User: The target is a YbgC/FadM family acyl-CoA thioesterase from Pseudomonadota.

Target sequence: MANVLKKFTYQTKIYYEDTDAGGIVYYANYLKYFERARTELIYSFGYNHKELNDKFDIKIVVHKFSITYKKPIFFEDKIIVESFVRDVSNLRIEMAQNVLRDKEVLAEAMVELVTIDNMGKPKIIPEDLKVKLSSCIQLKT

Starting minibinder: GLPAFLDFAHQMYRKAIAMPGATLTITEERDYDDGVISRIHQRVELPDPNDPSKKEVYDWYYDVDTDTYRVIRVGGDDEVVEESN

This is the structural model for those sequences.
Amino acid sequence: MANVLKKFTYQTKIYYEDTDAGGIVYYANYLKYFERARTELIYSFGYNHKELNDKFDIKIVVHKFSITYKKPIFFEDKIIVESFVRDVSNLRIEMAQNVLRDKEVLAEAMVELVTIDNMGKPKIIPEDLKVKLSSCIQLKT
Amino acid sequence: GLPAFLDFAHQMYRKAIAMPGATLTITEERDYDDGVISRIHQRVELPDPNDPSKKEVYDWYYDVDTDTYRVIRVGGDDEVVEESN
Repeated sequence: MANVLKKFTYQTKIYYEDTDAGGIVYYANYLKYFERARTELIYSFGYNHKELNDKFDIKIVVHKFSITYKKPIFFEDKIIVESFVRDVSNLRIEMAQNVLRDKEVLAEAMVELVTIDNMGKPKIIPEDLKVKLSSCIQLKT
Repeated sequence: GLPAFLDFAHQMYRKAIAMPGATLTITEERDYDDGVISRIHQRVELPDPNDPSKKEVYDWYYDVDTDTYRVIRVGGDDEVVEESN
């Protein structure tokens, strides 16, 4: 039985500032596109990072990730970042994220996020946010 | 420093994408002190240009507090291949 994962999308364009002299996006800038996509996902649930910190004493931070770079992103490409919530616990969010140009997959990532307080201690995700994230993981029947 | 580390890492990325059919895989783990990133460890895997059935594996370590880095080629005997002063 396979879960049906809700797909969240974020679109952006590639400018000179994103690329090296040869017109290829710097490998590290992919992290920026992935992070922006995750931030937009959080916005769609009615939260933002400032509110999470101010009201709940929570920072959502990357614990680890894995990226497989398959094809370069070029200057003036239009890309889509697809994001899927794969698992949610009290302290962790696991996500899959892909970068596409049209229908071509350029990179694939798995990201493990953790929730910590301002002292760096583990902090439980607010229940409302956890429910919303969990709703993205639905078993199709 | 960080600019030199990022430049070195990007040149390895360009090396990987120049190999036909090759992919680069980076796995990164971050350490946090007082809620702020303090250290980054990346494992980088790319095809061995001399034997496509094998992988070259590198471990990259960056320390935010000292702004220093070290790159190790993983093998039978690990070898430091790049580092900051």

Expert: All structures here, and all judgments of whether binding rises, falls or holds, are computed rather than measured.

User: With the starting binder as the reference, what do H10Q and E28R do to complex formation?

Expert: It is predicted to be strongly disfavoured. In the binder's first helix, Gln10 keeps histidine's hydrogen bond to target Asp20 but loses contact with target Tyr27. On the first strand, Arg28 keeps the backbone pairing with target Phe65 but no longer packs against it. Binder Tyr32 also lets go of target Val61 and Val62. Either substitution could be responsible.

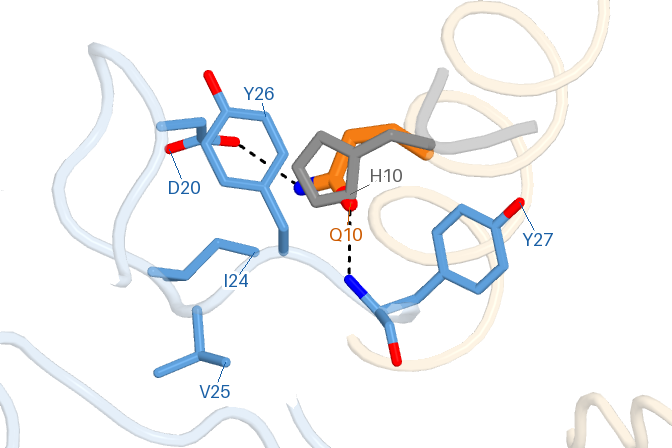
H10Q near target Asp20, Tyr26 and Tyr27, with the old side chain gray, the new one orange and target residues blue. Only one of the repeated predictions is pictured each time, with dashes for its possible hydrogen bonds; a bond that most other predictions lack is treated as absent in the text.

User: Consider L6A, E28A and Y32E. Do they raise, lower or preserve binding?

Expert: They are predicted to lower it. Ala28 still contacts target Phe65, and position 6 only grazes the target either way. The clearest loss is at the strand's far end, where binder Tyr32 lay against target Val61 and Val62 and hydrogen-bonded to the Val62 backbone. Glutamate does neither, plausibly because its charge suits valines poorly.

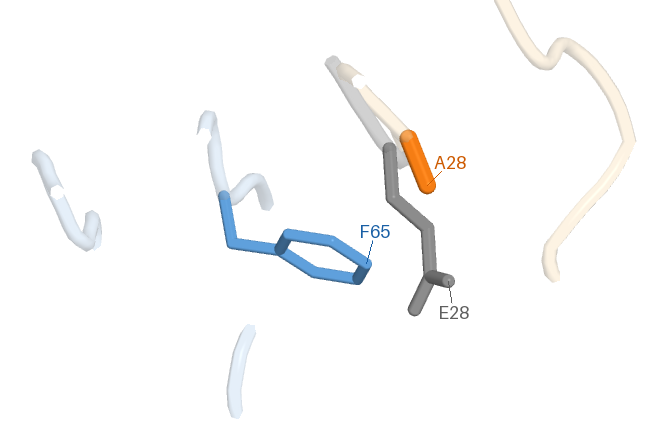
E28A beside target Phe65.

User: Do A9Y, Y32T and Q42R improve binding?

Expert: No, predicted binding worsens. Tyr9 rests on target Tyr27 as alanine did, and position 42, on the second strand, remains peripheral. Thr32 has no lasting contact, probably being too short to replace the ring.

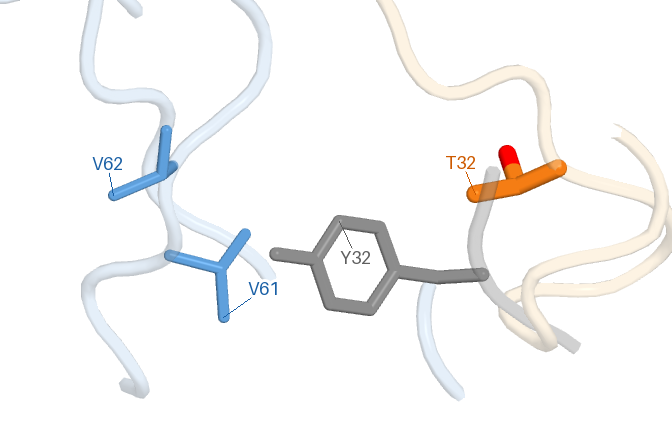
Y32T near target Val61 and Val62.

User: Do T25H and T27S reduce affinity?

Expert: No, predicted affinity stays about the same. On the binder's first strand, His25 preserves the hydrogen bond to target Thr68, and Ser27 settles against target Ser66. These polar neighbours seem to accept different polar partners. The reference is unchanged.

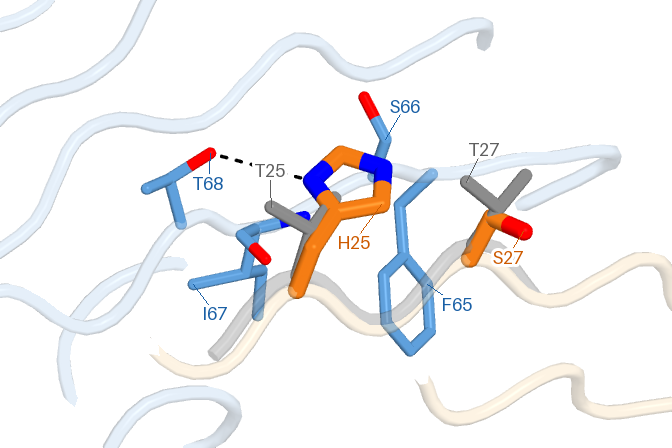
T25H and T27S alongside target Phe65, Ser66, Ile67 and Thr68.

User: Should I prioritize a mutant with L24K, I26F and Y32M?

Expert: No, predicted binding falls sharply. Lys24 keeps its backbone pairing with target Tyr69 but loses leucine's packing there. Phe26 trades target Tyr69 for Phe65, and Met32 leaves target Val61 and Val62 for His63 and Val114. Several hydrophobic contacts change together, so the blame cannot be divided.

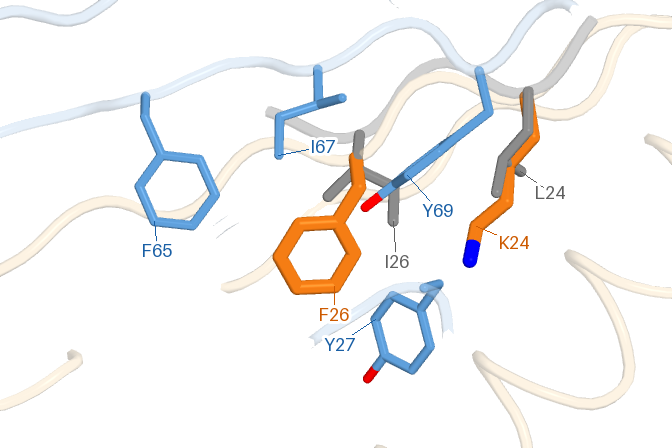
I26F and L24K with target Tyr27, Phe65, Ile67 and Tyr69.

User: Predict the effect of L24Y and I26M on complex formation.

Expert: It is expected to be essentially unaffected, so the reference stays. Met26 also trades target Tyr69 for Phe65, but binder Tyr24 still packs against Tyr69. This suggests the patch accepts other large, uncharged side chains.

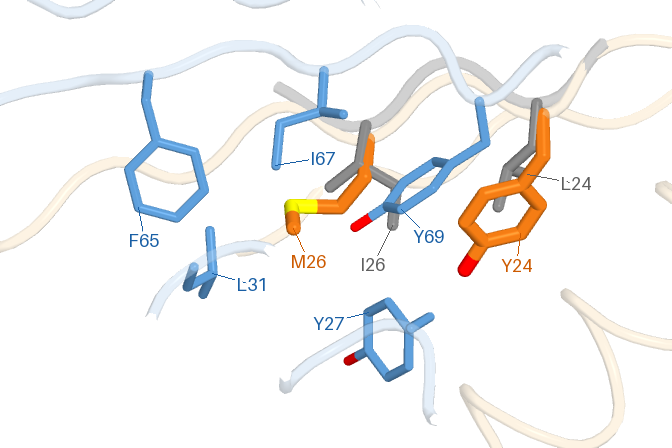
I26M and L24Y with target Tyr27, Phe65, Ile67 and Tyr69.

User: Consider I26E, E28L and D34S. Which way does binding go?

Expert: Down, in the prediction. Glu26 hydrogen-bonds to target Tyr27 but loses target Tyr69, and a charge among aromatic rings may be costly. Leu28 adds contact with target Leu31, without rescuing the mutant. Loop residue Ser34 gives up only a glancing contact.

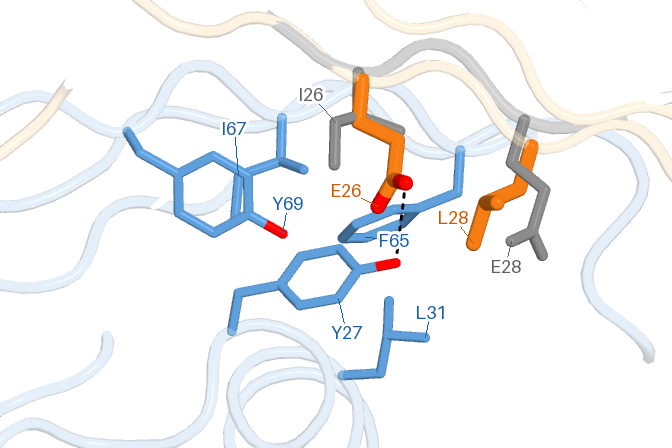
I26E and E28L near target Tyr27, Leu31, Phe65 and Tyr69.

User: Do Y13F, I26M and E28Y improve binding?

Expert: No, the modelled binding is weaker. In the helix, Phe13 keeps its packing but lacks the hydroxyl that hydrogen-bonded to target Tyr30. Met26 loses target Tyr27, and Tyr28 packs against target Leu31 instead of Phe65. Methionine was tolerated earlier, which points tentatively to the other substitutions.

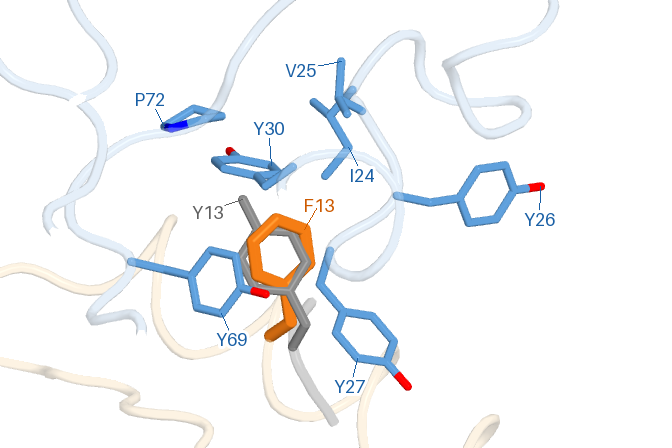
Y13F among target Ile24, Tyr27, Tyr30 and Tyr69.

User: Do R30S and D34E reduce affinity?

Expert: Yes, predicted affinity drops. Binder Arg30 packed against target Val62. Serine keeps the strand pairing with target His63 and adds hydrogen bonds, but loses that packing, so a long side chain may matter here. Glu34 makes no lasting contact.

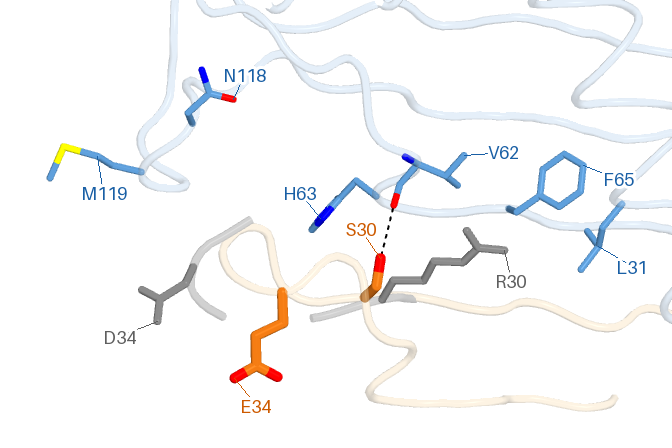
R30S and D34E with target Val62, His63, Asn118 and Met119.

User: Should I prioritize H10N, Y13I and Q42F?

Expert: No, binding is expected to fall. Asn10 loses the hydrogen bond to target Asp20, perhaps for lack of reach. Ile13 loses both the bond to target Tyr30 and the packing against target Ile24, while Phe42 stays off the target. The helix is left with fewer anchors.

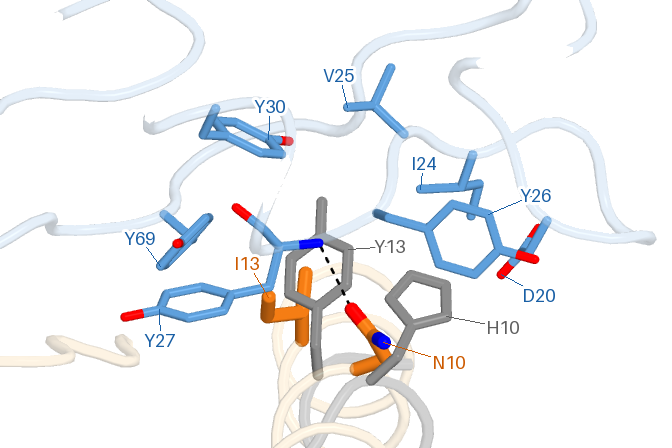
Y13I and H10N near target Asp20, Ile24, Tyr27 and Tyr30.

User: How do T25S, E29W and D34N affect complex formation?

Expert: They are predicted to leave it about the same, and the reference stands. Ser25 retains a hydroxyl and the bond to target Thr68. Trp29 keeps target Lys64 while losing His63, and Asn34 skims the target as aspartate did. These positions appear permissive.

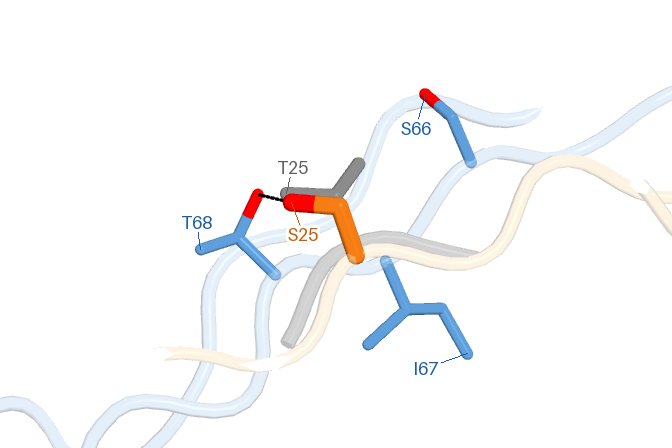
T25S beside target Ser66, Ile67 and Thr68.

User: Consider H10Q with E28Q. Does the pair raise, lower or preserve binding?

Expert: It raises predicted binding, and this mutant becomes the reference. Gln10 keeps the bond to target Asp20 and its contacts with target Tyr26 and Tyr27. Gln28 still packs against target Phe65, and binder Glu29 gains a hydrogen bond to target His63.

The first mutant differs from this one only in having Arg28, so its large drop traces to arginine in place of glutamine. A neutral amide may suit Phe65's surroundings better, though neither substitution alone can be credited with the gain over the start.

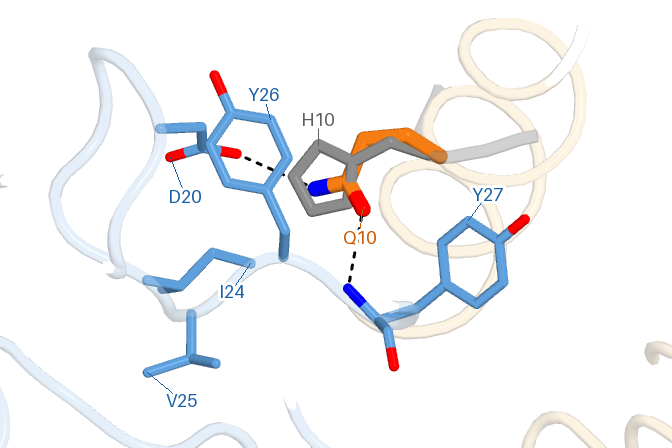
H10Q near target Asp20, Tyr26 and Tyr27.

User: Do M19I and Y32P improve on that reference?

Expert: No, predicted binding is worse. Loop position 19 is off the interface before and after. Pro32 only brushes the target, losing tyrosine's packing and hydrogen bond, and proline may also distort the strand's end.

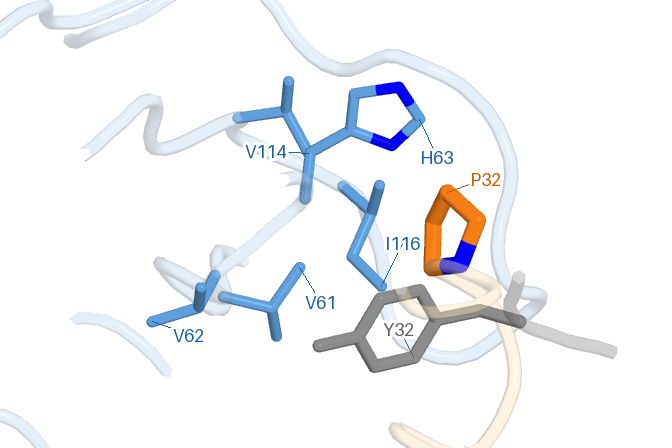
Y32P near target Val61, Val62, His63, Val114 and Ile116.

User: Do A22G and Y32P reduce affinity?

Expert: Yes, they are predicted to. Loop position 22 stays at the margin, near target Lys70. Pro32 reaches target Val114 but again abandons Val61 and Val62. As the substitution shared with the previous mutant, it is the likelier cause.

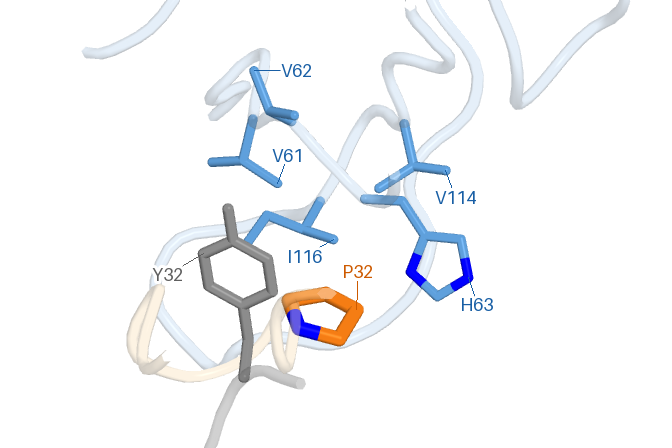
Y32P with target Val61, Val62 and Val114.

User: Should I prioritize A9F, R14N and R30Y?

Expert: No, computed binding declines. Phe9 keeps target Tyr27, and Tyr30 on the binder keeps target Val62 while adding Phe65. The losses are in the helix, where Asn14 replaces arginine's salt bridge to target Asp20 with a hydrogen bond and leaves target Ile24. Binder Gln10 loses Asp20 too. That acidic residue probably favours a long, positive partner.

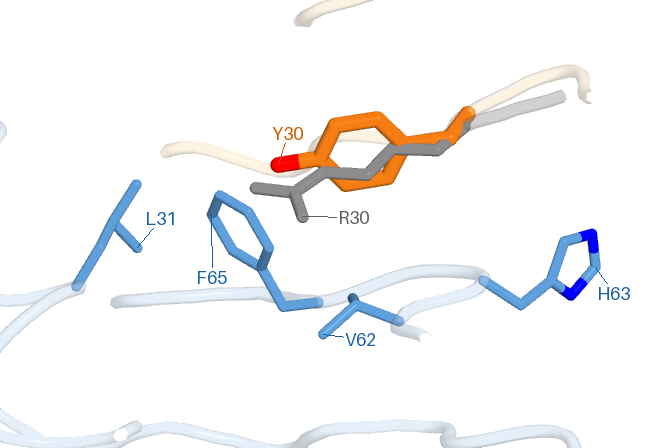
R30Y near target Leu31, Val62, His63 and Phe65.

User: What do A22G, D33A and W60Y do to complex formation?

Expert: It is predicted to be favoured, making this the new reference. Gly22 grazes target Lys70 as alanine did, while position 33 and third-strand position 60 make no lasting target contact before or after. The contacts do not explain the gain. An effect on the binder's own fold is possible.

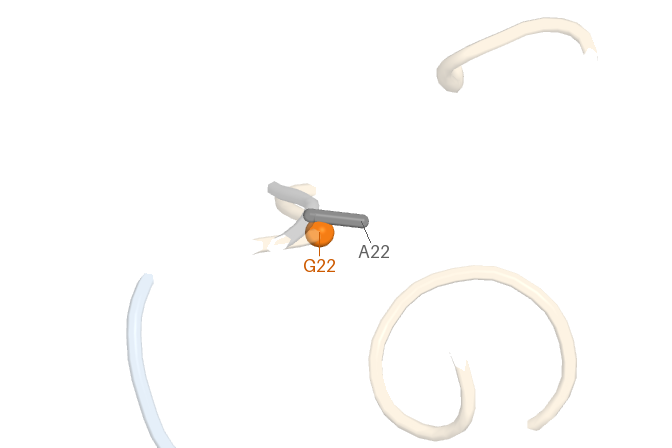
A22G, with no target residue close enough to be drawn.

User: Consider L24K and Q42Y. What happens to binding?

Expert: It is predicted to fall steeply. Tyr42 picks up target Tyr27, but Lys24 loses both packing and backbone pairing with target Tyr69. The binder shifts, with its Ile26 now pairing with Tyr69. Both Lys24 mutants fare very poorly, suggesting that hydrophobic packing here helps hold the strand in place.

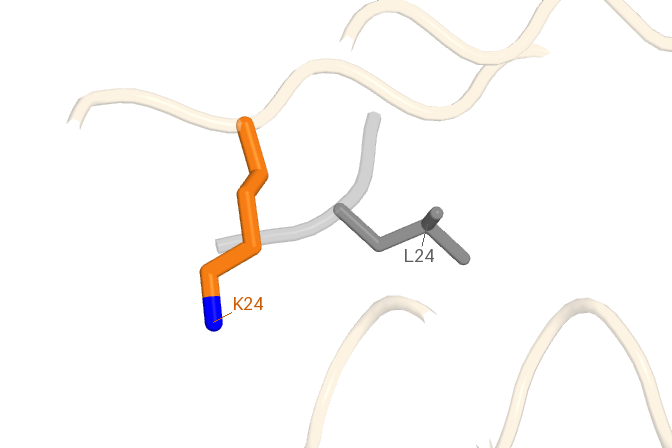
L24K, with the old binder laid onto the new pose and no target residue close enough to be drawn.

User: Do A9L, I26A and Q28R improve binding?

Expert: No, predicted binding is much worse. Leu9 keeps target Tyr27, but Ala26 loses isoleucine's packing against target Tyr27 and Tyr69, and Arg28 again fails to pack against target Phe65. The backbone pairing survives at both strand positions, so it appears insufficient by itself.

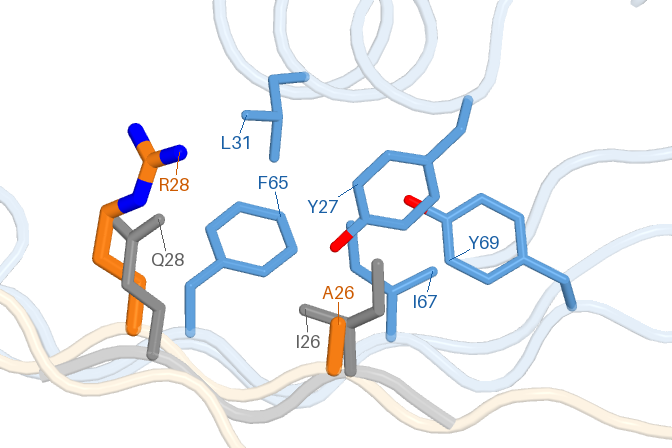
I26A and Q28R with target Tyr27, Phe65, Ile67 and Tyr69.

User: Do L6W, L24V and Q28L reduce affinity?

Expert: Yes, the predicted reduction is large. Val24 keeps target Tyr69, while Trp6 adds target Ala28 and Leu28 adds target Leu31. These local contacts do not explain the drop, although binder Tyr32 loses target Val61 and its bond to Val62. The added bulk may unsettle the fit.

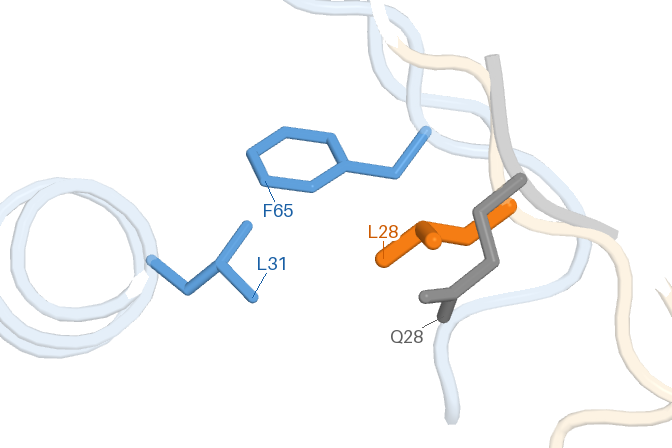
Q28L beside target Leu31 and Phe65.

User: Which design comes out best, and what does this target want?

Expert: The best predicted binder carries H10Q, A22G, E28Q, D33A and W60Y, and its interface is modelled with confidence.

Final sequence: GLPAFLDFAQQMYRKAIAMPGGTLTITQERDYADGVISRIHQRVELPDPNDPSKKEVYDYYYDVDTDTYRVIRVGGDDEVVEESN

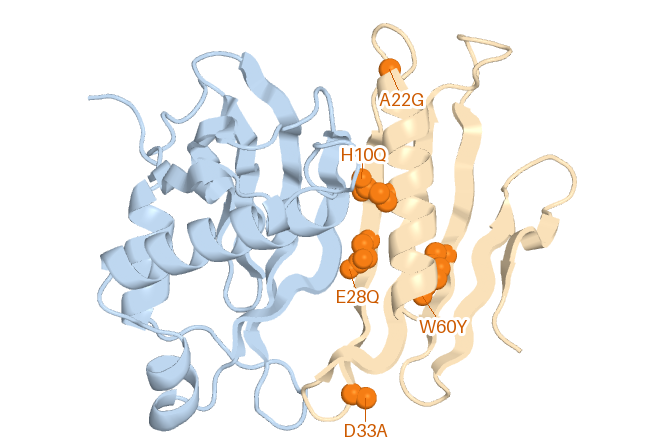
The final complex, with the target pale blue, the binder pale orange and side chains that differ from the start as orange spheres.

The predictions favour a binder strand paired with target His63, Phe65, Ile67 and Tyr69 and backed by side-chain packing. On that strand, they favour large, uncharged residues at 24 and 26, glutamine at 28, a long side chain such as arginine at 30, and tyrosine at 32 against target Val61 and Val62. Positions 25, 27 and 29 are more tolerant.

In the binder's helix, they favour glutamine or histidine at 10 and arginine at 14 for target Asp20, with Tyr13 packing among target Ile24, Tyr27 and Tyr69 and hydrogen-bonding to target Tyr30.

They disfavour lysine at 24, alanine or glutamate at 26, arginine or bulky hydrophobic residues at 28, and every tested replacement of binder Tyr32. Most of these preferences are inferred from mutants with several substitutions, so they are firmest where the same pattern recurs.